# Mutating a nanobody against sulfite reductase

The binder covers a patch at the N-terminal end of a sulfite reductase from Desulfovibrionales, where a beta strand lies beside a helix. The strand offers backbone hydrogen bonds, while the helix presents an aromatic ring and acidic side chains.

Target sequence: MATVEFKGNNFEVDEDGFLQRFEDWNPDWVEFVMESEGIKEMTDEHQKVLDFLQDYYKKNGIAPMVRILSKVTGYKLKHIYELFPSGPGKGACKMAGLPKPTGCV

Starting nanobody: EVQLVESGGGVVQPGGSLRLSCVASRIIVRDHIMAWYRQTPGNQRDWLATIYSSGGKMYADSVKGRFTVSRDNAKNTVYLQMNSLRPEDTALYYCRDDTTDYWGQGTLVTVSS

Folding the sequences together gives this model.
């Protein structure tokens, strides 16, 4: 258990740096995670992935399987890794504020 | 090769304060992810705090509210301000450059009456 202090926010995170509570998510969280993931610029493609992940999580209470993410966005897994070097789980799901569950691979 | 030199350790009474310094060579601390760890005999090194290039800070819950990480970019130095020290804070304290995975040699802190 740890706390991230960034731009006046206090984000509670687990041992792997995932948000403990999705409700704490805001755009400053994205900016913080961009540094740790080596992402220099948020593009429309990055945002499309994050928006889908959050919408799916809000509806289903879990993160989508990678196959579903790939199908809906149209992005192959290789391209998702180009956007998020740590991958769909440790990269994209973390940045979207989703918890670290078995659903994000 | 990166060099990190910690200083500021010593003996302090419970409830006291110390400020540790980590002076870096051959890197610019502003551009690196820098962290503090500590180690007691027979145990693994415990992570305490991280300061990111963006100015973001992360603290282990065990030290949140008592320890503060900061840096002085002009002096190329990272600090750990330790307040409200307890006997269980007695340890060898290490500075680490997480970006390059280099460690300092450590500075000893003893909290004892």
């Amino acid at each position: 258990m740890a706390t991230v202090e960034f731009k006046g926010n206090n984000f509670e995170v687990d041992e792997d740096g995932f948000l403990q509570r999705f409700e704490d998510w805001n755009p400053d969280w994205v900016e913080f995670v961009m540094e740790s993931e080596g992402i220099k610029e948020m593009t429309d493609e990055h945002q499309k992935v994050l928006d889908f992940l959050q919408d799916y999580y809000k509806k289903n209470g879990i993160a989508p399987m990678v196959r579903i993410l790939s199908k809906v966005t149209g992005y192959k897994l290789k391209h998702i890794y180009e956007l998020f070097p740590s991958g769909p789980g440790k990269g994209a799901c973390k940045m979207a504020g989703l918890p670290k569950p078995t659903g994000c691979v | 090769e990166v060099q990190l030199v910690e200083s500021g350790g010593g003996v302090v009474q419970p409830g006291g304060s110390l400020r540790l310094s980590c002076v870096a060579s051959r890197i610019i601390v502003r551009d690196h992810i820098m962290a503090w760890y500590r180690q007691t005999p027979g145990n693994q090194r415990d992570w305490l705090a991280t300061i990111y290039s963006s100015g973001g800070k992360m603290y282990a819950d065990s030290v949140k509210g008592r320890f503060t990480v900061s840096r002085d970019n002009a002096k190329n130095t990272v600090y750990l301000q330790m307040n409200s020290l307890r006997p269980e804070d007695t340890a060898l304290y290490y500075c680490r450059d997480d970006t390059t995975d280099y460690w300092g040699q450590g500075t000893l802190v003893t909290v004892s009456s």

Residues are numbered sequentially along each chain, not by an antibody scheme. All structures and outcomes here are computed, and none comes from an assay.

The nanobody's CDR2 makes most of the contacts. Its residues 52 to 54 meet the target's helix at Phe32 and Glu35, and residues 57 to 59 run along the target's strand from Glu5 to Thr3. Framework residues Trp47, Asp61 and Lys64 cover the target's first three residues. Each candidate mutates the best design so far and is compared with it. Mutated residues always belong to the binder.

## Tyr52 to Lys and Tyr59 to His

Tyr52 packs against the target's Phe32 and Glu35. Tyr59 pairs its backbone with the target's Thr3 and rests against Glu5. This candidate is predicted to be a far worse binder, with no reliable placement on the target. Losing the aromatic contact with Phe32 may matter, but the two mutations arrive together.

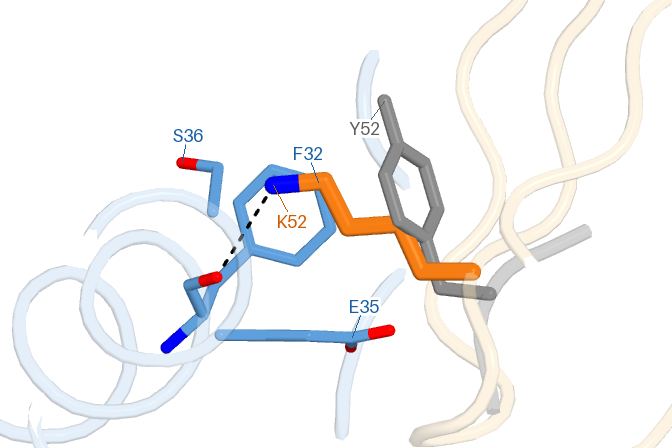
Tyr52 to Lys beside Phe32, Glu35 and Ser36, with the old side chain gray, the new one orange and target residues blue. These views use one predicted model apiece and draw its polar contacts as dashes; only those that persist from model to model count as bonds in the text.

## Ser53 to Leu and Gly56 to Leu

Ser53 hydrogen bonds to the target's Glu35 through both backbone and side chain, while Gly56 only grazes Glu5 and Phe6. According to the prediction, the candidate binds far worse, and its position is uncertain. Leucine lacks the serine's hydroxyl and may also crowd position 56.

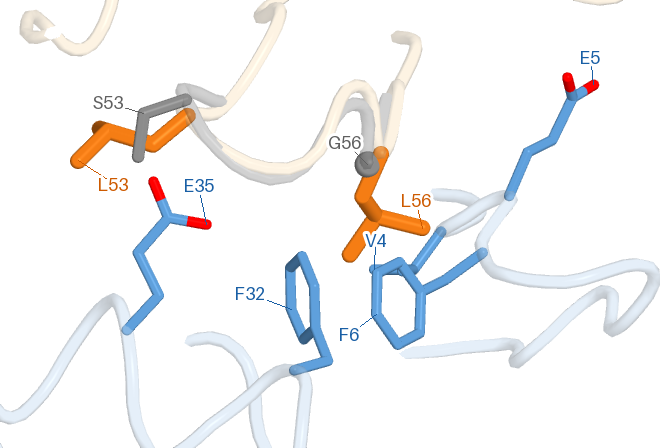
Gly56 to Leu and Ser53 to Leu, overlaid on the earlier pose near Phe6, Phe32 and Glu35.

## Lys57 to Ile

Lys57 makes a backbone-to-backbone hydrogen bond with the target's Glu5. The mutation probably makes no difference to predicted binding. Isoleucine keeps that bond, suggesting that the lysine's charge contributes little despite the acidic neighbor.

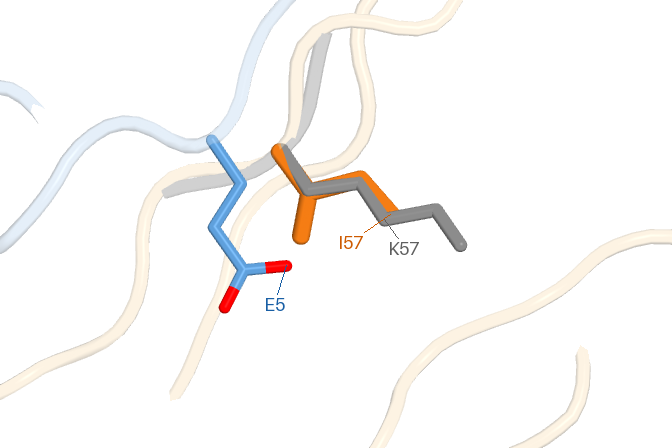
Lys57 to Ile beside the target's Glu5.

## Tyr59 to His

Tyr59, which bonds to the target's Thr3 and packs on Glu5, now changes alone. The prediction is no gain, no loss. Histidine keeps the backbone bond but gives up the packing, and the binder's Lys64 gains a hydrogen bond to Thr3. This points to Lys52 as the likelier problem in the first candidate.

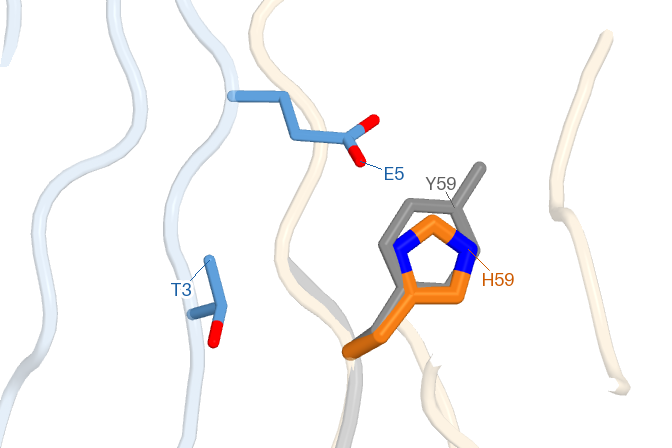
Tyr59 to His beside the target's Thr3 and Glu5.

## Tyr59 to Ala

Alanine removes the ring that lies against the target's Glu5. Predicted binding is diminished. The contacts match those of the histidine candidate, including the new bond from Lys64, so they do not explain the difference. A ring may support this stretch in a way a methyl group cannot.

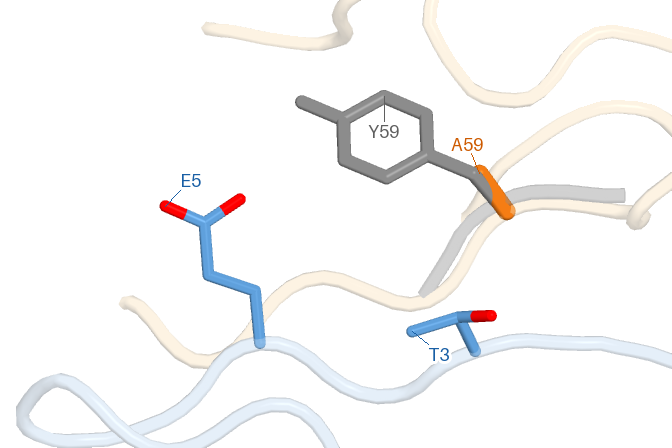
Tyr59 to Ala beside the target's Thr3 and Glu5.

## Gly56 to Trp

Gly56, in faint contact with the target's Glu5 and Phe6, becomes the largest residue. The effect on modelled binding is severely detrimental, and no dependable pose emerges. The indole probably cannot fit between the loop and the target.

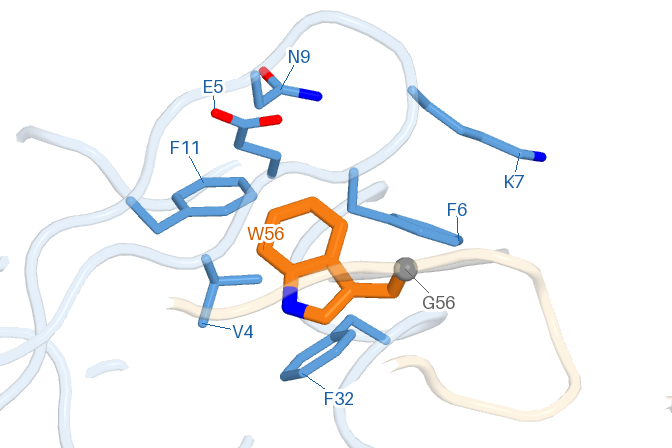
Gly56 to Trp, overlaid on the earlier pose near Val4, Glu5, Phe6 and Phe32.

## Tyr52 to Lys and Tyr59 to Arg

Positive side chains replace the tyrosines that contact the target's helix at Phe32 and Glu35 and its strand at Thr3 and Glu5. The candidate is a far worse binder in the prediction and cannot be placed with confidence. Charges complementary to the glutamates apparently do not make up for the rings.

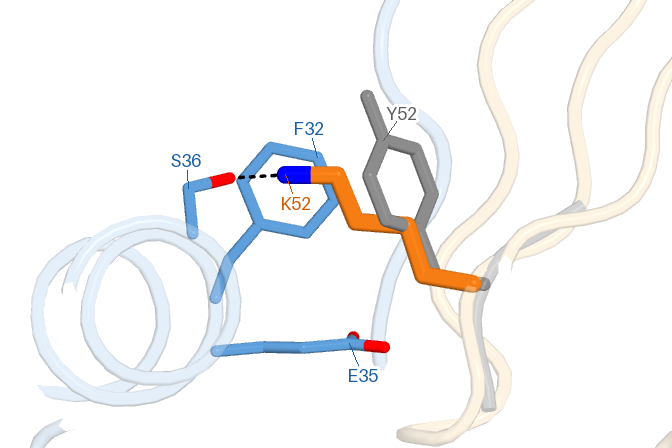
Tyr52 to Lys beside the target's Phe32, Glu35 and Ser36.

## Ser53 to Glu and Gly56 to Ser

Ser53 bonds to the target's Glu35, and Gly56 lightly brushes the strand. The candidate is predicted to bind much more weakly, with no settled pose. A carboxylate at 53 could repel Glu35, although the serine at 56 is not tested separately.

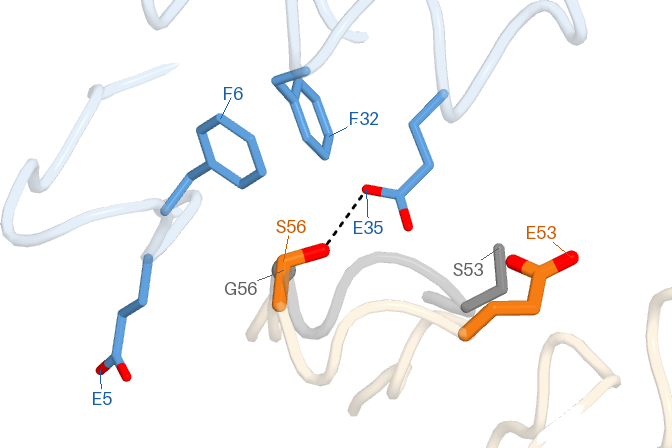
Gly56 to Ser and Ser53 to Glu near the target's Glu5, Phe6, Phe32 and Glu35.

## Ser53 to Lys and Gly56 to Asn

The serine bonded to the target's Glu35 now takes a positive charge, and the glycine near Phe6 gains an amide. The pair probably impairs computed binding severely, leaving the pose unresolved. Lysine may be too long to replace the hydroxyl's bond, or asparagine too large for its space.

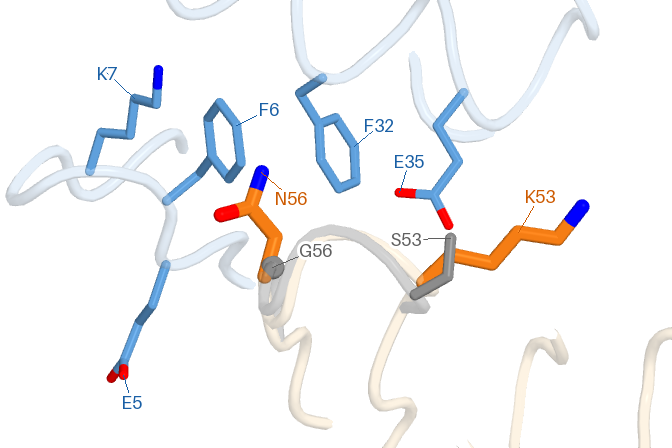
Gly56 to Asn and Ser53 to Lys, overlaid on the earlier pose near Phe6, Phe32 and Glu35.

## Tyr52 to Lys and Tyr59 to Thr

Both rings go again, one from the target's Phe32 and Glu35 and the other from Glu5. This candidate is dropped, as it is expected to bind worse.

It does keep a pose. Lys52 packs on Phe32 and hydrogen bonds to that residue's backbone and to Ser36, while Thr59 retains the backbone bond to Thr3. Elsewhere in the binder, Ile33 reaches Glu35, Asp61 and Lys64 gain bonds to Thr3, and Ser54 loses its side-chain bond to Glu35. The added polar contacts seem a poor exchange for the rings, and they do not explain why this Lys52 candidate fares less badly than the others.

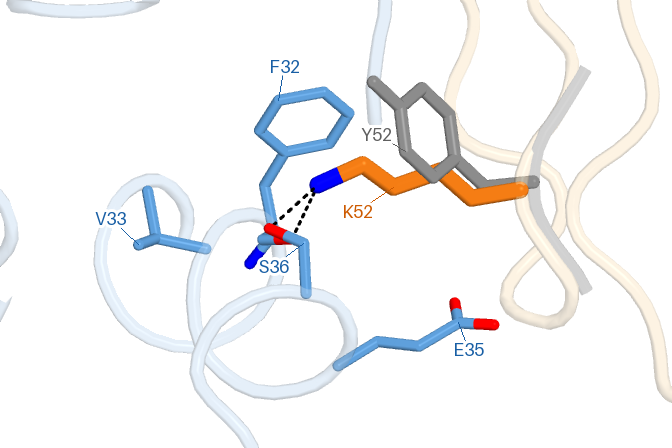
Tyr52 to Lys beside the target's Phe32, Val33, Glu35 and Ser36.

## Tyr52 to Pro and Met58 to Gln

Tyr52 lies on the target's Phe32 and Glu35, and Met58 on Ala2 and Val4. Modelled binding is greatly diminished, with no trustworthy pose. Proline may distort the loop, and glutamine puts a polar group against a nonpolar surface. Either could be responsible.

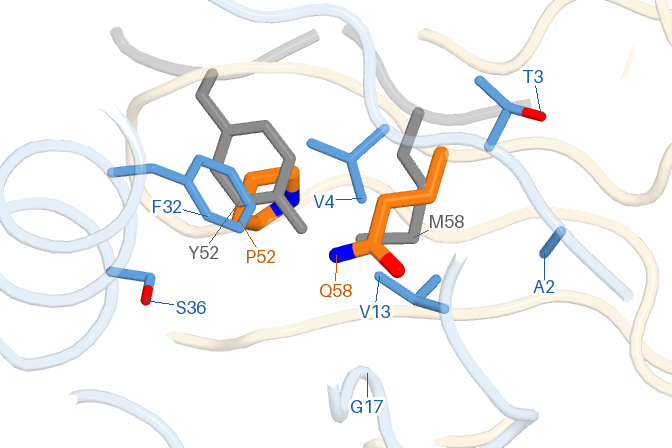
Met58 to Gln and Tyr52 to Pro near the target's Ala2, Val4, Phe32 and Ser36.

## Gly56 to Val

Valine adds a branched side chain where glycine skims the target's Glu5 and Phe6. The predicted effect is strongly detrimental, and the binder has no clear placement. Even valine appears too wide here, or its branching may strain the loop.

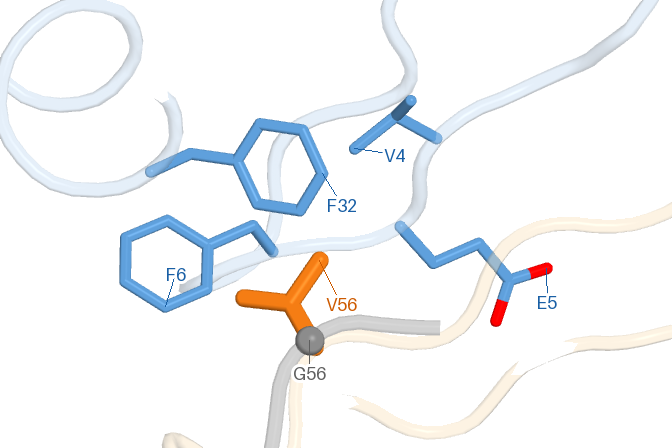
Gly56 to Val, overlaid on the earlier pose near Val4, Glu5, Phe6 and Phe32.

## Lys57 to Leu

Lys57 contacts the target's Glu5 through its backbone. The leucine candidate is predicted to be as good a binder as the best design so far. The bond persists, as with isoleucine, so this position seems to tolerate different side chains.

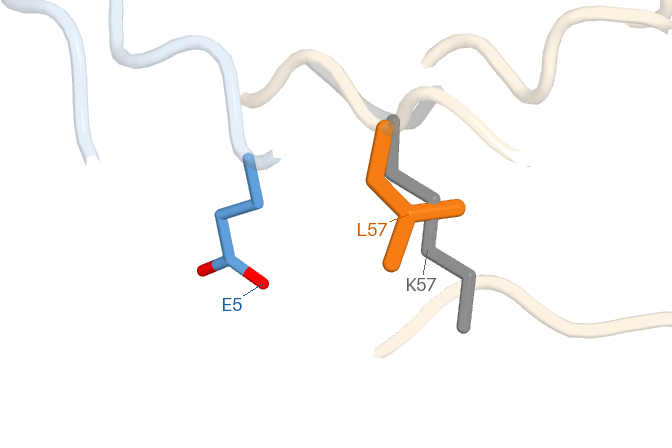
Lys57 to Leu beside the target's Glu5.

## Ser54 to Leu and Gly56 to Glu

Ser54 bonds to the target's Glu35 through backbone and hydroxyl, and Gly56 sits just off Glu5 and Phe6. According to the prediction, the candidate binds far worse and finds no convincing pose. Glutamate brings bulk and negative charge to a seemingly tight spot, though the leucine may contribute too.

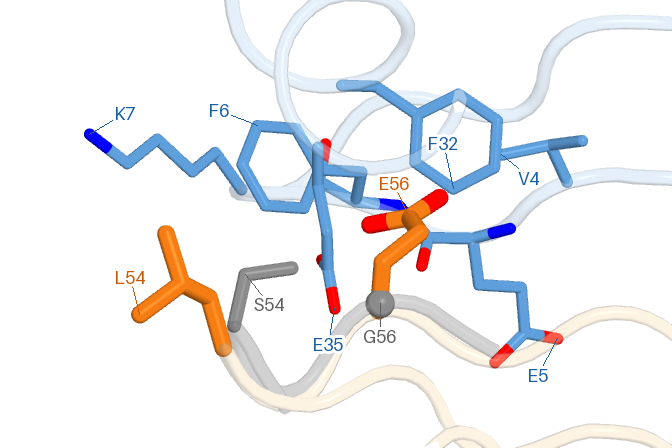
Ser54 to Leu and Gly56 to Glu, overlaid on the earlier pose near Glu5, Phe6, Phe32 and Glu35.

## Ser54 to Lys and Lys57 to Ile

Ser54 hydrogen bonds to the target's Glu35, and Lys57 pairs with the backbone of Glu5. Together the mutations probably improve predicted binding, and both are carried forward. Both backbone bonds survive, and Lys54 packs against Glu35 in place of the hydroxyl's bond. A positive side chain plausibly suits this acidic spot. Ile57 alone is neutral, which points to Lys54, although a joint effect remains possible.

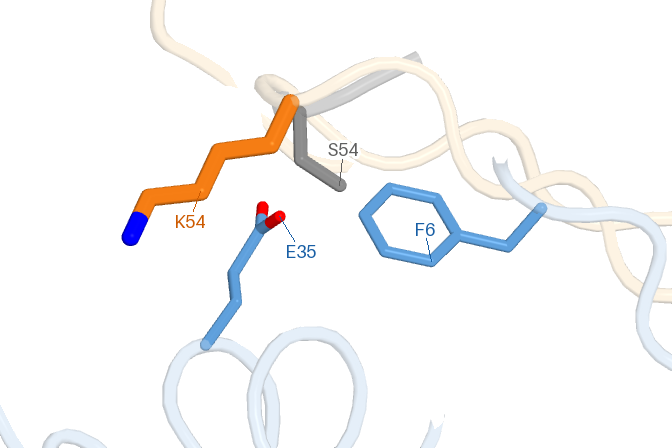
Ser54 to Lys beside the target's Phe6 and Glu35.

## Tyr52 to Arg

In the design carrying Lys54 and Ile57, Tyr52 still packs on the target's Phe32 and Glu35. The arginine candidate is dropped, with far worse predicted binding and no reliable pose. This isolates position 52 and suggests that the helix favors a ring there over a positive charge.

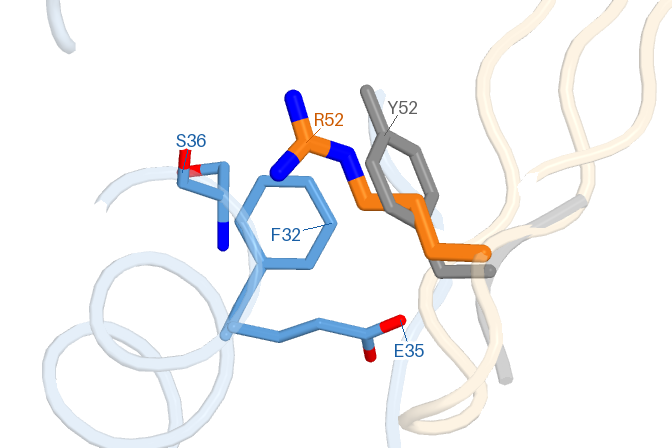
Tyr52 to Arg, overlaid on the earlier pose near Phe32, Glu35 and Ser36.

## Tyr52 to Arg and Ile57 to Lys

Arginine again replaces the ring on the target's Phe32, while Ile57, backbone-bonded to Glu5, reverts to lysine. Computed binding is sharply diminished, and the placement is again uncertain. Restoring Lys57 does not offset the loss seen with Arg52 alone.

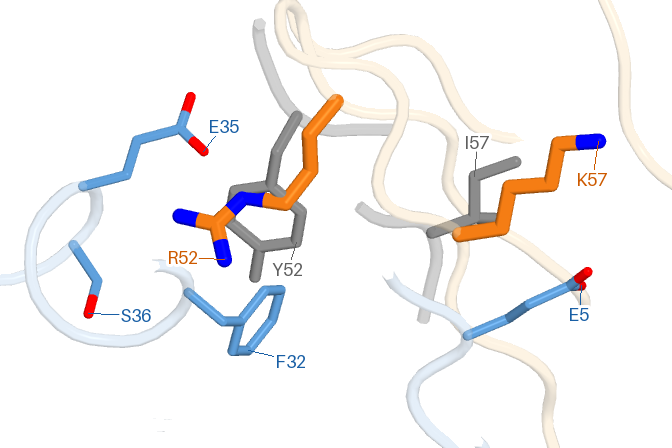
Tyr52 to Arg and Ile57 to Lys near the target's Glu5, Phe32, Glu35 and Ser36.

## Gly56 to Ala

In the best design so far, Gly56 makes only glancing contact with the target's Glu5, Phe6 and Phe32. The effect of alanine on predicted binding is favorable, and the mutation is kept. Ala56 packs against both phenylalanines, while the binder's Met58 loses a contact with Phe32. A methyl group seems to fill a small hydrophobic gap that valine and tryptophan would overfill.

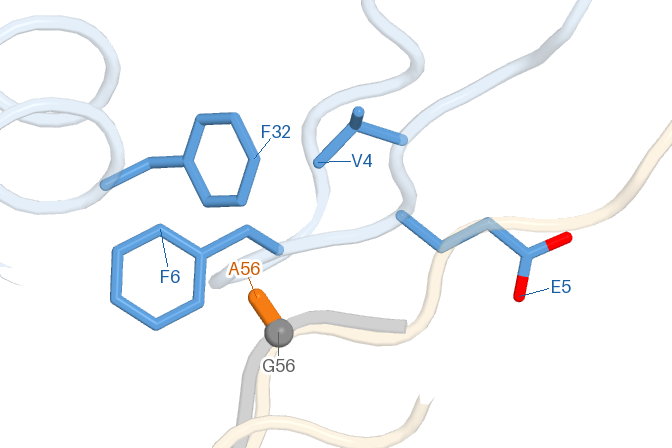
Gly56 to Ala beside the target's Val4, Glu5, Phe6 and Phe32.

## Lys54 to Leu and Ile57 to Lys

Lys54 packs on the target's Glu35 and bonds to it through the backbone, while Ile57 pairs with Glu5. The candidate is predicted to be a worse binder than the best design so far. Both backbone bonds remain, and Leu54 touches Phe6, Glu31 and Glu35, but the binder's Asp61 loses its packing on Ala2 and its bond to Thr3. Broader packing may not replace a positive charge near the glutamates, although the two mutations are not separated.

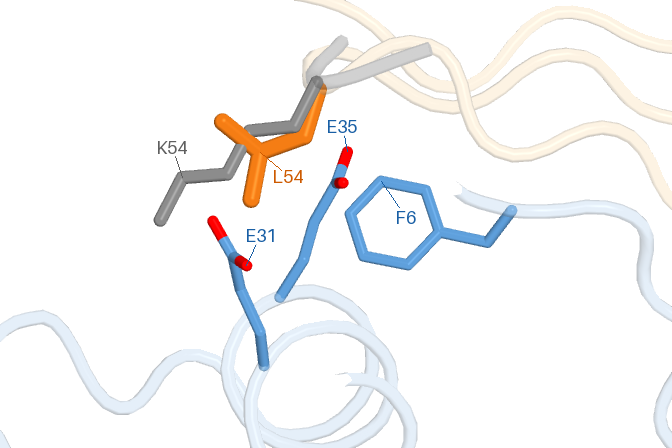
Lys54 to Leu beside the target's Phe6, Glu31 and Glu35.

## What the target wants from a binder

The best design overall carries Ser54 to Lys, Gly56 to Ala and Lys57 to Ile. It is predicted to bind far better than the starting nanobody, with a confidently modelled interface.

Final nanobody: EVQLVESGGGVVQPGGSLRLSCVASRIIVRDHIMAWYRQTPGNQRDWLATIYSKGAIMYADSVKGRFTVSRDNAKNTVYLQMNSLRPEDTALYYCRDDTTDYWGQGTLVTVSS

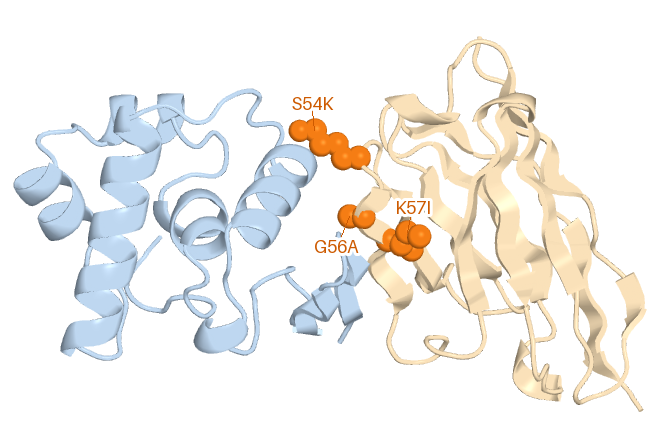
The final complex, with the target pale blue, the binder pale orange and the mutated side chains as orange spheres.

At the target's helix, the predictions favor the binder's Tyr52 against Phe32, with Ser53 and Lys54 engaging Glu35. Alanine at 56 fits against Phe6 and Phe32. The support for Ser53 is less direct, since it only changes alongside position 56.

Along the target's strand, they favor preserving the backbone bonds from binder positions 57, 59 and 61 to Glu5, Thr3 and Met1. Position 57 accepts lysine, isoleucine or leucine, and position 59 does better with tyrosine or histidine than with alanine. Met58 covers Ala2 and Val4 but is never mutated alone, and the framework contacts from Trp47, Asp61 and Lys64 are untested.

The predictions argue against replacing Tyr52 or putting anything larger than alanine at 56. They also give no support to adding positive charge indiscriminately on this acidic surface: lysine appears helpful at 54, dispensable at 57 and harmful at 52.